# Reading a nanobody interface on a halobacterial output domain

The surface this nanobody covers is a cluster of short helices and loops, where exposed hydrophobic side chains lie beside a largely acidic stretch. It belongs to a halobacterial output domain-containing protein from Natronoarchaeum, and the sequence may be just one domain of that protein. Every structure and outcome described here is computed, not measured.

Target sequence: MDIPPDAETVEIDLDTAVDVQILELVARVADRPVLELPALFDVVDSEALDVIVRDGIGITAMFEYADCMVHIDGTQIAVELLPG

Starting nanobody: QVQLQESGGGTVQPGGSLKLSCSAAPELFRMIPAVGWFRQAPGQEREFVAGIRWRDGNTYYADSVKGRFTISRDNAMNAVYLQMNSVKAEDTAVYYCAASLSSRRTTTESQFQYWGQGTQVTVSS

Structure prediction before any mutation:
Amino acid sequence: MDIPPDAETVEIDLDTAVDVQILELVARVADRPVLELPALFDVVDSEALDVIVRDGIGITAMFEYADCMVHIDGTQIAVELLPG
Amino acid sequence: QVQLQESGGGTVQPGGSLKLSCSAAPELFRMIPAVGWFRQAPGQEREFVAGIRWRDGNTYYADSVKGRFTISRDNAMNAVYLQMNSVKAEDTAVYYCAASLSSRRTTTESQFQYWGQGTQVTVSS
């Protein structure tokens, strides 16, 4: 809902697993290789998240991951770097 | 350069057994929720064989290998194995190890981001 205007946003591709799309967007925003990020499944239940976003309607979620705030808002993923 | 590396391929008689191994760089195993084996026979598309979820060790198999092949893992060795028993001529193929960054359970090769170079298995009578 309150996605900052300077957050980087992508439309969710339902043919691709949502957790992979989160990983790739966070890697881009944080300017870090994917394999240097913390494991996403240590922060959230990434399998459950993928299921509810894929099969749900109007799903909204927000969590901190890899020095970023990750937002899911229905059809979009948005990522902003947290102040350090 | 992240690499998966298969080993253990070779020639085996029908009804025999063979064990394939897959090793990976430690940084990949930290991130991976799933590892799978695929195979490709000459002139065929690459097909799923077996998969294992890293977190809980749950396994899943293509119908054509159920009861004959077993996938397993060794966390200490950063390795995944494919035990092939009761092999048939139709099992002749190049076998590939693959890893997925997604927790989604899938048999679709496009959902696996990291691949080995392949190891040849030949079943010959």

Numbering runs sequentially along each chain, without an antibody numbering scheme.

At the start, the binder's V2, L28, M31 and Y114 gather around target L35, while binder R30 hydrogen bonds to the backbone of target L35 and L37. Binder L101 meets target V34, and binder P33 and R55 meet target F41. On the acidic side, binder S102 and the backbone of S103 hydrogen bond to target D19. Binder R53 and R104 form salt bridges with target E47 and D50, respectively.

Each trial is built on the current lead, the best design so far, and compared with it.

## Trial 1: S102N and Y114N

These two CDR3 swaps are predicted to be a large regression from the starting design. Before them, S102 hydrogen bonds to target D19 and Y114 rests against target L35. Asparagine is bulkier than serine and lacks tyrosine's broad ring, so either contact could suffer. The variant has no reliable pose to tell us which, and the starting design stays.

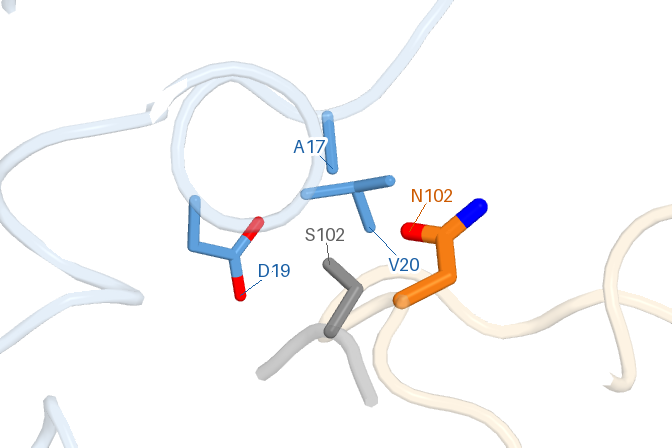
S102N beside target A17, D19 and V20, with the old side chain in gray, the new one in orange and target residues in blue. Only one of the repeated predictions is pictured each time, with dashes for its possible hydrogen bonds; the description keeps to bonds found in a majority of the models.

## Trial 2: L28F

Applied to the current lead, this CDR1 swap favors predicted binding. Both leucine and phenylalanine lie against target L35, so the partner is unchanged. The larger, flat ring probably covers that greasy side chain more fully. F28 is carried forward.

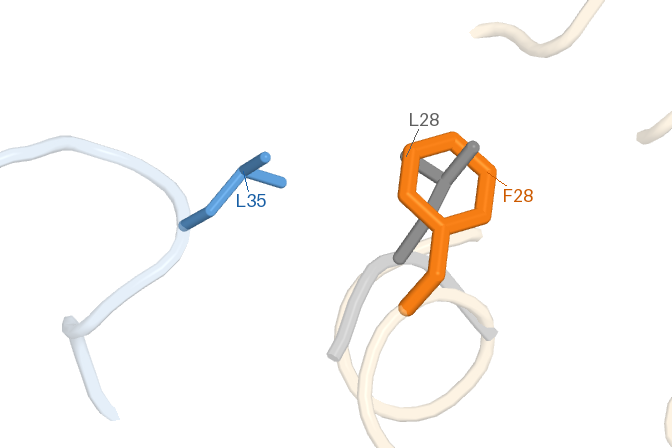
L28F next to target L35.

## Trial 3: F28Y, R53I and S102Y

Prediction places this trio far below the current lead, and it is dropped. F28Y adds a hydroxyl to the ring beside target L35. R53I, in CDR2, removes the charge that pairs with target E47, and S102Y puts a bulky ring where a small serine bonds to target D19. Each could be costly, but no dependable pose emerges to separate them.

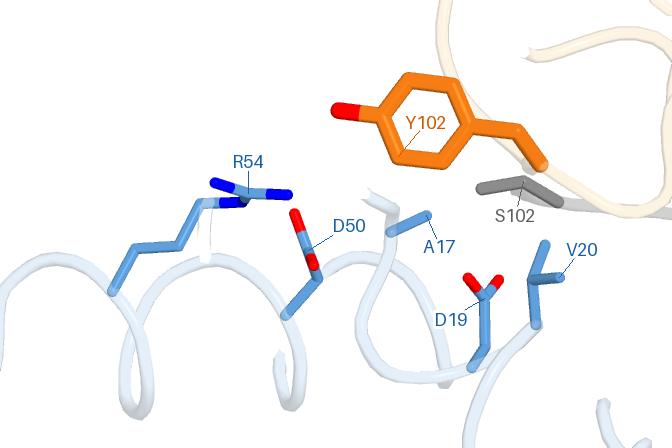
S102Y with target A17, D19, V20, D50 and R54.

## Trial 4: M31K, I32V and T108R

With two CDR1 swaps and one in CDR3, the modelled binder plausibly binds worse, so the lead stands. M31 lies across target V34, L35, L37 and A39. Lysine keeps the L35 contact and takes over the hydrogen bonds to the L35 and L37 backbone, which binder R30 loses.

Position 32 only grazes target F41 with either side chain, and position 108 makes no lasting contact. The rearrangement around lysine is the most visible change, but that does not establish it as the cause.

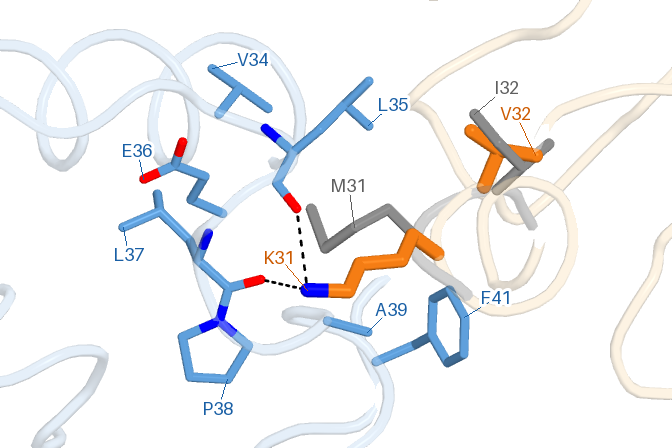
M31K and I32V near target V34 through A39 and F41.

## Trial 5: P33A, S103M and T106S

With these swaps applied, predicted binding is enhanced, and all three enter the lead. In CDR3, M103 keeps the backbone hydrogen bond to target D19 and the contact with E47. It gives up serine's hydrogen bond to target S46 and reaches F41, a suitable partner for a flexible, nonpolar chain.

In CDR1, alanine at 33 largely withdraws from target F41, which proline touched. Position 106 stays off the interface, while binder L101 gains contact with target L23. No single swap can take the credit.

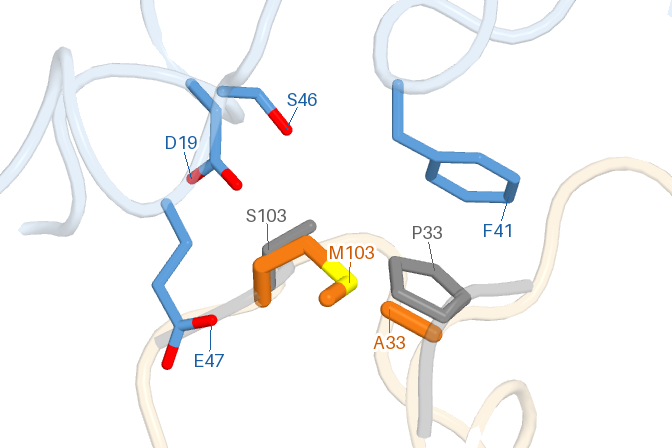
S103M and P33A with target D19, F41, S46 and E47.

## Trial 6: F28V, R30Q and L101T

This combination is a large predicted regression and is set aside. In CDR1, valine shrinks the cover over target L35, and glutamine removes the charged group that bonds to the L35 and L37 backbone. In CDR3, threonine brings a hydroxyl to where leucine meets target L23 and V34. The pose is too uncertain to read, though weakening several neighboring contacts at once is a reasonable explanation.

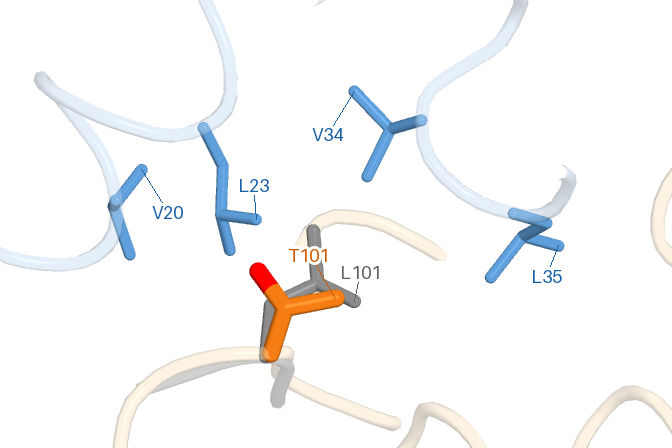
L101T near target V20, L23, V34 and L35.

## Trial 7: M31K

On its own, this CDR1 swap is about neutral for predicted binding, and the lead keeps M31. Lysine again trades methionine's broad nonpolar contact for hydrogen bonds to the backbone of target L35 and L37, displacing binder R30 from that role. One donor apparently substitutes for another.

This casts suspicion on I32V or T108R in trial 4, although the lead has changed since then.

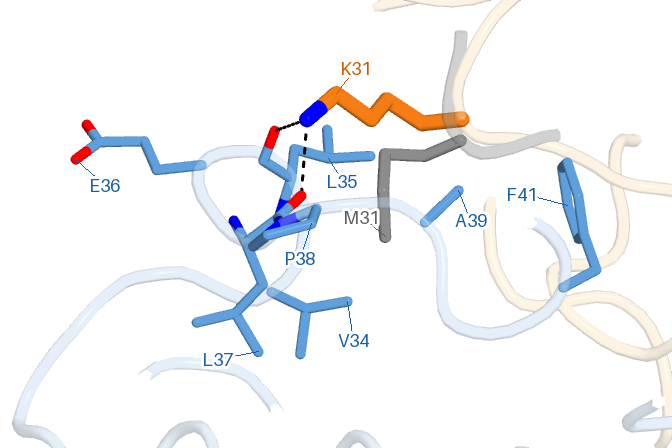
M31K beside target V34 through A39 and F41.

## Trial 8: A34H and Q111H

The computed ranking puts this pair above the current lead, and both are kept. Binder position 34, in CDR1, has no persistent target contact before or after. In CDR3, Q111 by now only brushes target D15, T16 and A17, and histidine brushes just A17. The contacts do not explain the gain.

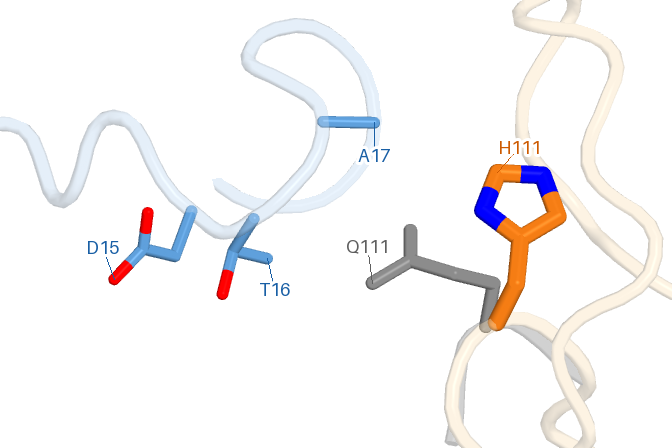
Q111H near target D15, T16 and A17.

## Trial 9: S102D, R104Y and Y114F

With these three CDR3 swaps, the binder is expected to bind much worse, and none is retained. D102 loses the hydrogen bond to target D19 and sets a negative charge beside it. Y104 gives up arginine's salt bridge to target D50 and scarcely reaches S46. Binder R53 also loses its bridge to target E47.

F114 still rests on target L35, as tyrosine did. The likeliest trouble is therefore the poorer charge match with the acidic stretch.

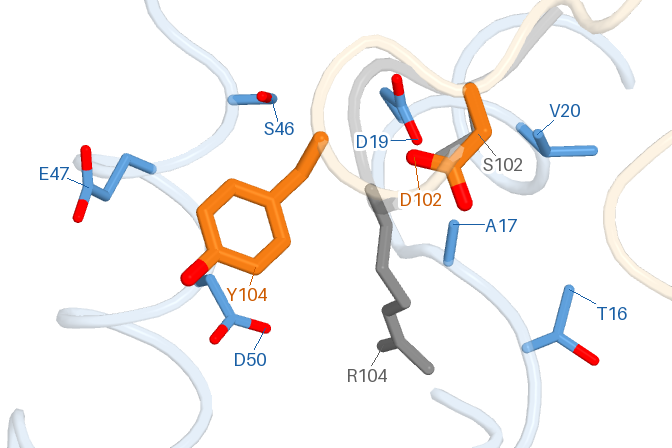
R104Y and S102D with target T16, A17, D19, V20, S46, E47 and D50.

## Trial 10: R30L and Q113W

With this pair applied, predicted binding is reduced, and the lead is unchanged. Leucine at 30 cannot donate side-chain hydrogen bonds to the backbone of target L35 and L37, and it only skims A39 and F41. Binder M31 also slips off target L37.

In CDR3, tryptophan settles against target V20 and E24, where glutamine hardly reached V20. That added surface seems not to make up for the loosened grip of CDR1.

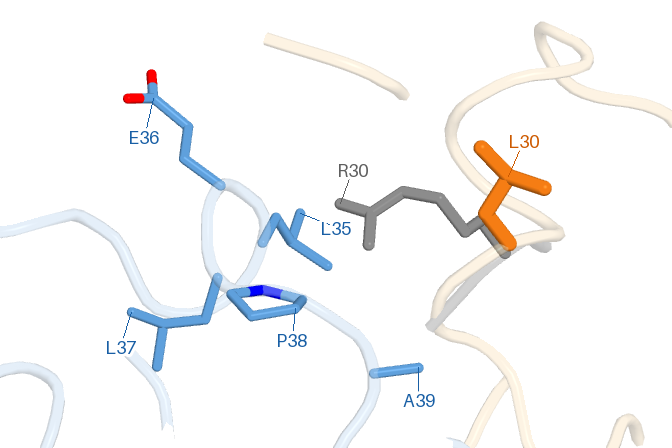
R30L beside target L35 through A39.

## Trial 11: S102Q and R104E

These CDR3 swaps fall far behind the current lead in the prediction and are discarded. Glutamine lies against target A17 without serine's hydrogen bond to D19. Glutamate turns the attraction to target D50 into a like-charge approach, and the bridge from binder R53 to target E47 disappears.

R104 does sit near the target's positive R54, but reversing its charge brings no bridge to that residue. The acidic neighbors appear to dominate.

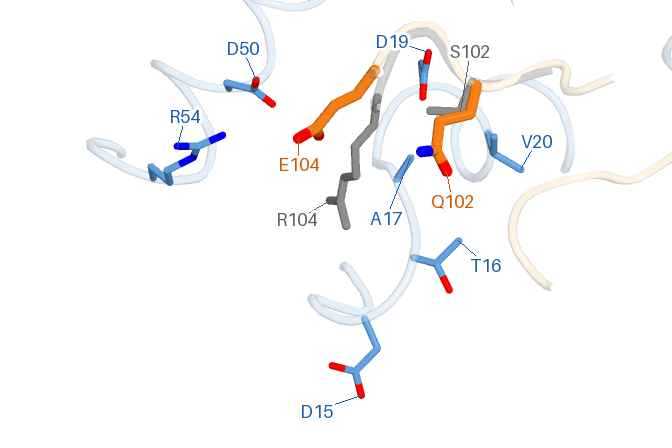
R104E and S102Q with target D15, T16, A17, D19, V20, D50 and R54.

## Trial 12: F28I and Y114I

Applied together, these swaps disfavor predicted binding, so both rings stay. F28 and Y114 each press against target L35, whereas the isoleucines hardly reach it. Binder M31 loses target L37, and binder L101 loses target V34. Isoleucine is hydrophobic too, which suggests that reach and shape matter here as well as greasiness.

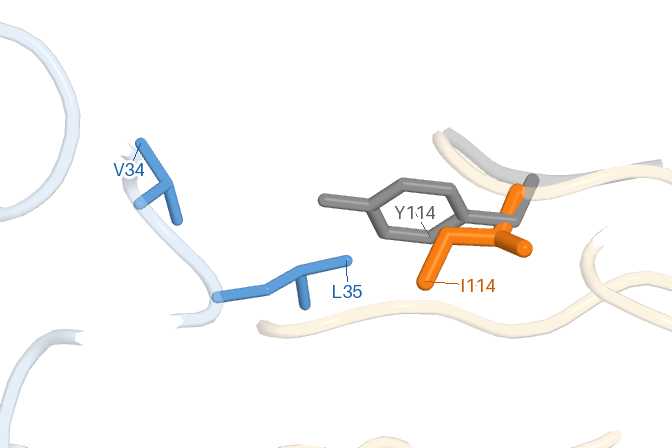
Y114I next to target V34 and L35.

## Trial 13: M103S

Restoring this CDR3 serine leaves the design about level with the current lead in the prediction, and M103 is retained. Serine gives up target F41 but regains its hydrogen bond to S46, while binder A33 moves against F41. The backbone hydrogen bond to target D19 survives either way.

The two arrangements look interchangeable, so methionine alone is a doubtful explanation for the gain in trial 5.

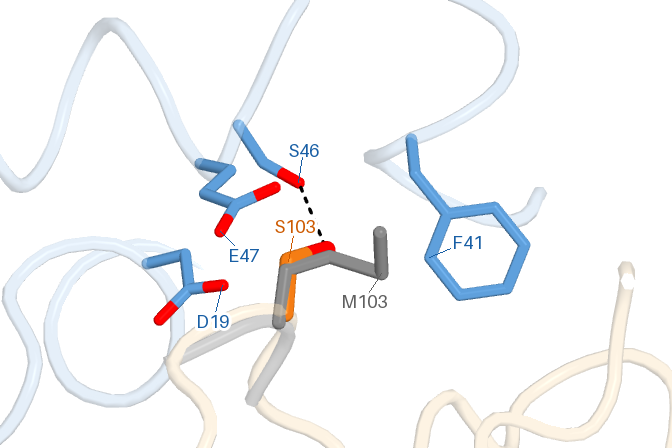
M103S with target D19, F41, S46 and E47.

## Trial 14: R104Y

With only this CDR3 swap in place, the modelled binder plausibly binds worse, and arginine stays. Tyrosine looks well seated: it touches target V18, D19, S46 and D50, and hydrogen bonds to D50 and the S46 backbone.

However, the salt bridge to target D50 is gone, as is the one from binder R53 to target E47. Neutral contacts seem a poor exchange for charge pairing on this acidic surface.

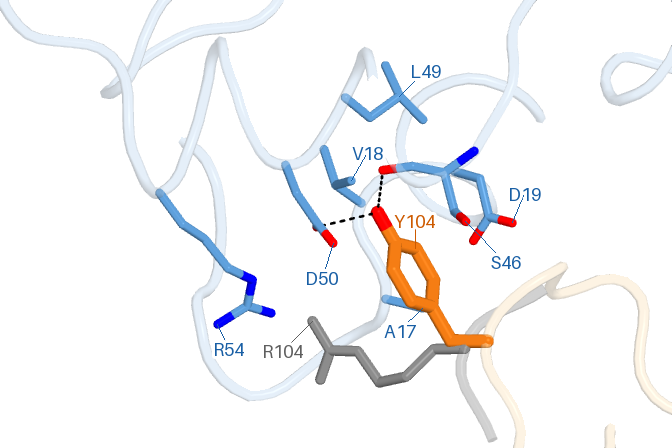
R104Y among target A17, V18, D19, S46, L49, D50 and R54.

## Trial 15: F28T, S102R and R104T

With these swaps applied, predicted binding is greatly reduced, and the lead holds. R102 replaces serine's hydrogen bond with salt bridges to target D19 and D50. T104 loses arginine's bridge to D50 and hydrogen bonds to target E47. In CDR1, threonine keeps little of phenylalanine's contact with target L35.

New salt bridges do not guarantee a better design. The lost ring or the rearranged CDR3 may outweigh them.

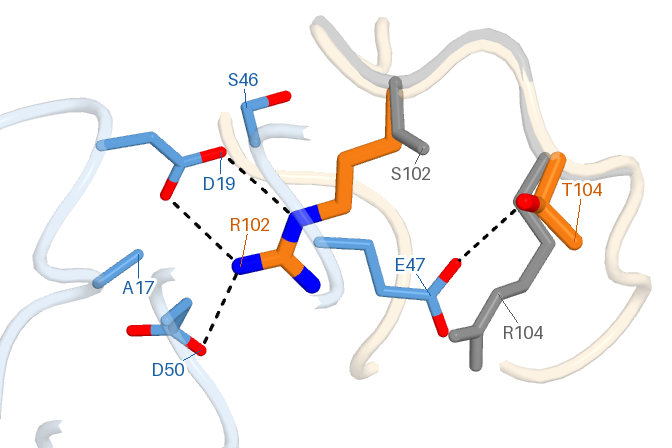
R104T and S102R with target A17, D19, S46, E47 and D50, the old binder laid onto the new pose.

## Trial 16: R55F and L101R

This pair is predicted to be a steep regression and is not adopted. In the lead, CDR2's R55 lies against target F41 and forms a salt bridge with D42, which phenylalanine cannot do. L101R brings a charge to the nonpolar target L23 and V34, where shedding water would be expensive. With no trustworthy pose, both explanations remain inferences.

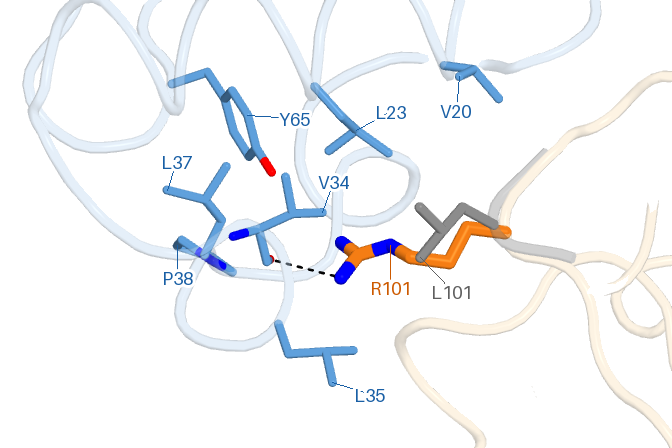
L101R near target V20, L23, V34, L35, L37, P38 and Y65.

## Trial 17: R30M, M103Y and R104E

Applied to the current lead, this trio strongly disfavors predicted binding and is left behind. M30 loses the hydrogen bonds to the backbone of target L35 and L37 and only grazes A39. Y103 preserves the backbone bond to target D19 and the contact with F41.

E104 again confronts target D50 with a like charge, and binder R53 loses its bridge to target E47. The two arginine replacements are the likeliest causes.

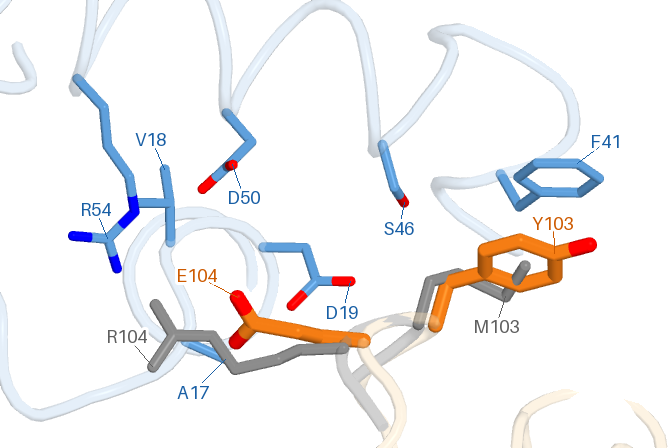
R104E and M103Y with target A17, V18, D19, F41, S46, D50 and R54.

## The resulting design

The best design overall is the lead from trial 8, carrying L28F, P33A, A34H, S103M, T106S and Q111H. It is predicted to bind far better than the start, with a confidently modelled interface.

Final sequence: QVQLQESGGGTVQPGGSLKLSCSAAPEFFRMIAHVGWFRQAPGQEREFVAGIRWRDGNTYYADSVKGRFTISRDNAMNAVYLQMNSVKAEDTAVYYCAASLSMRRSTTESHFQYWGQGTQVTVSS

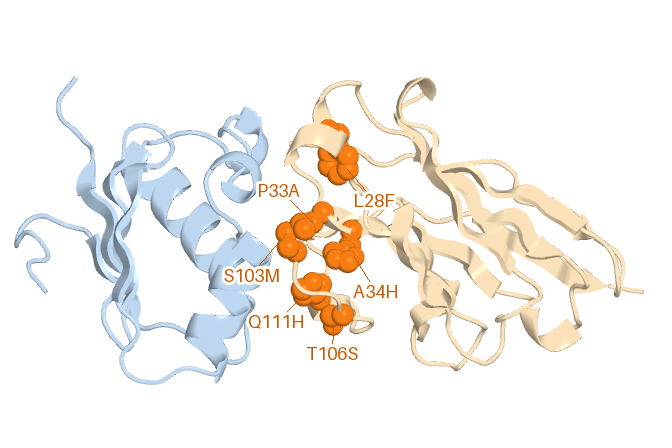
The whole final complex, with the target in pale blue, the binder in pale orange and side chains that differ from the start as orange spheres.

## What this target wants from a binder

Around target L35, the predictions favor aromatic cover from binder positions 28 and 114, with the clearest evidence for F28. They also favor a hydrogen bond donor for the backbone of target L35 and L37, supplied by binder R30 or, about equally well, K31. Nonpolar L101 suits target L23 and V34, although it is never changed alone.

Along the acidic stretch, the predictions favor binder R104 facing target D50, supported by R53 at target E47 and R55 at target D42. Small S102 appears well matched to target D19: every design replacing it fares far worse, though each has other swaps too. Binder position 103 bonds to D19 through its backbone and accepts serine or methionine.

The predictions argue against acidic side chains at binder positions 102 and 104, smaller side chains around target L35, and trading the interface arginines for uncharged bulk, even when the replacement touches more of the target.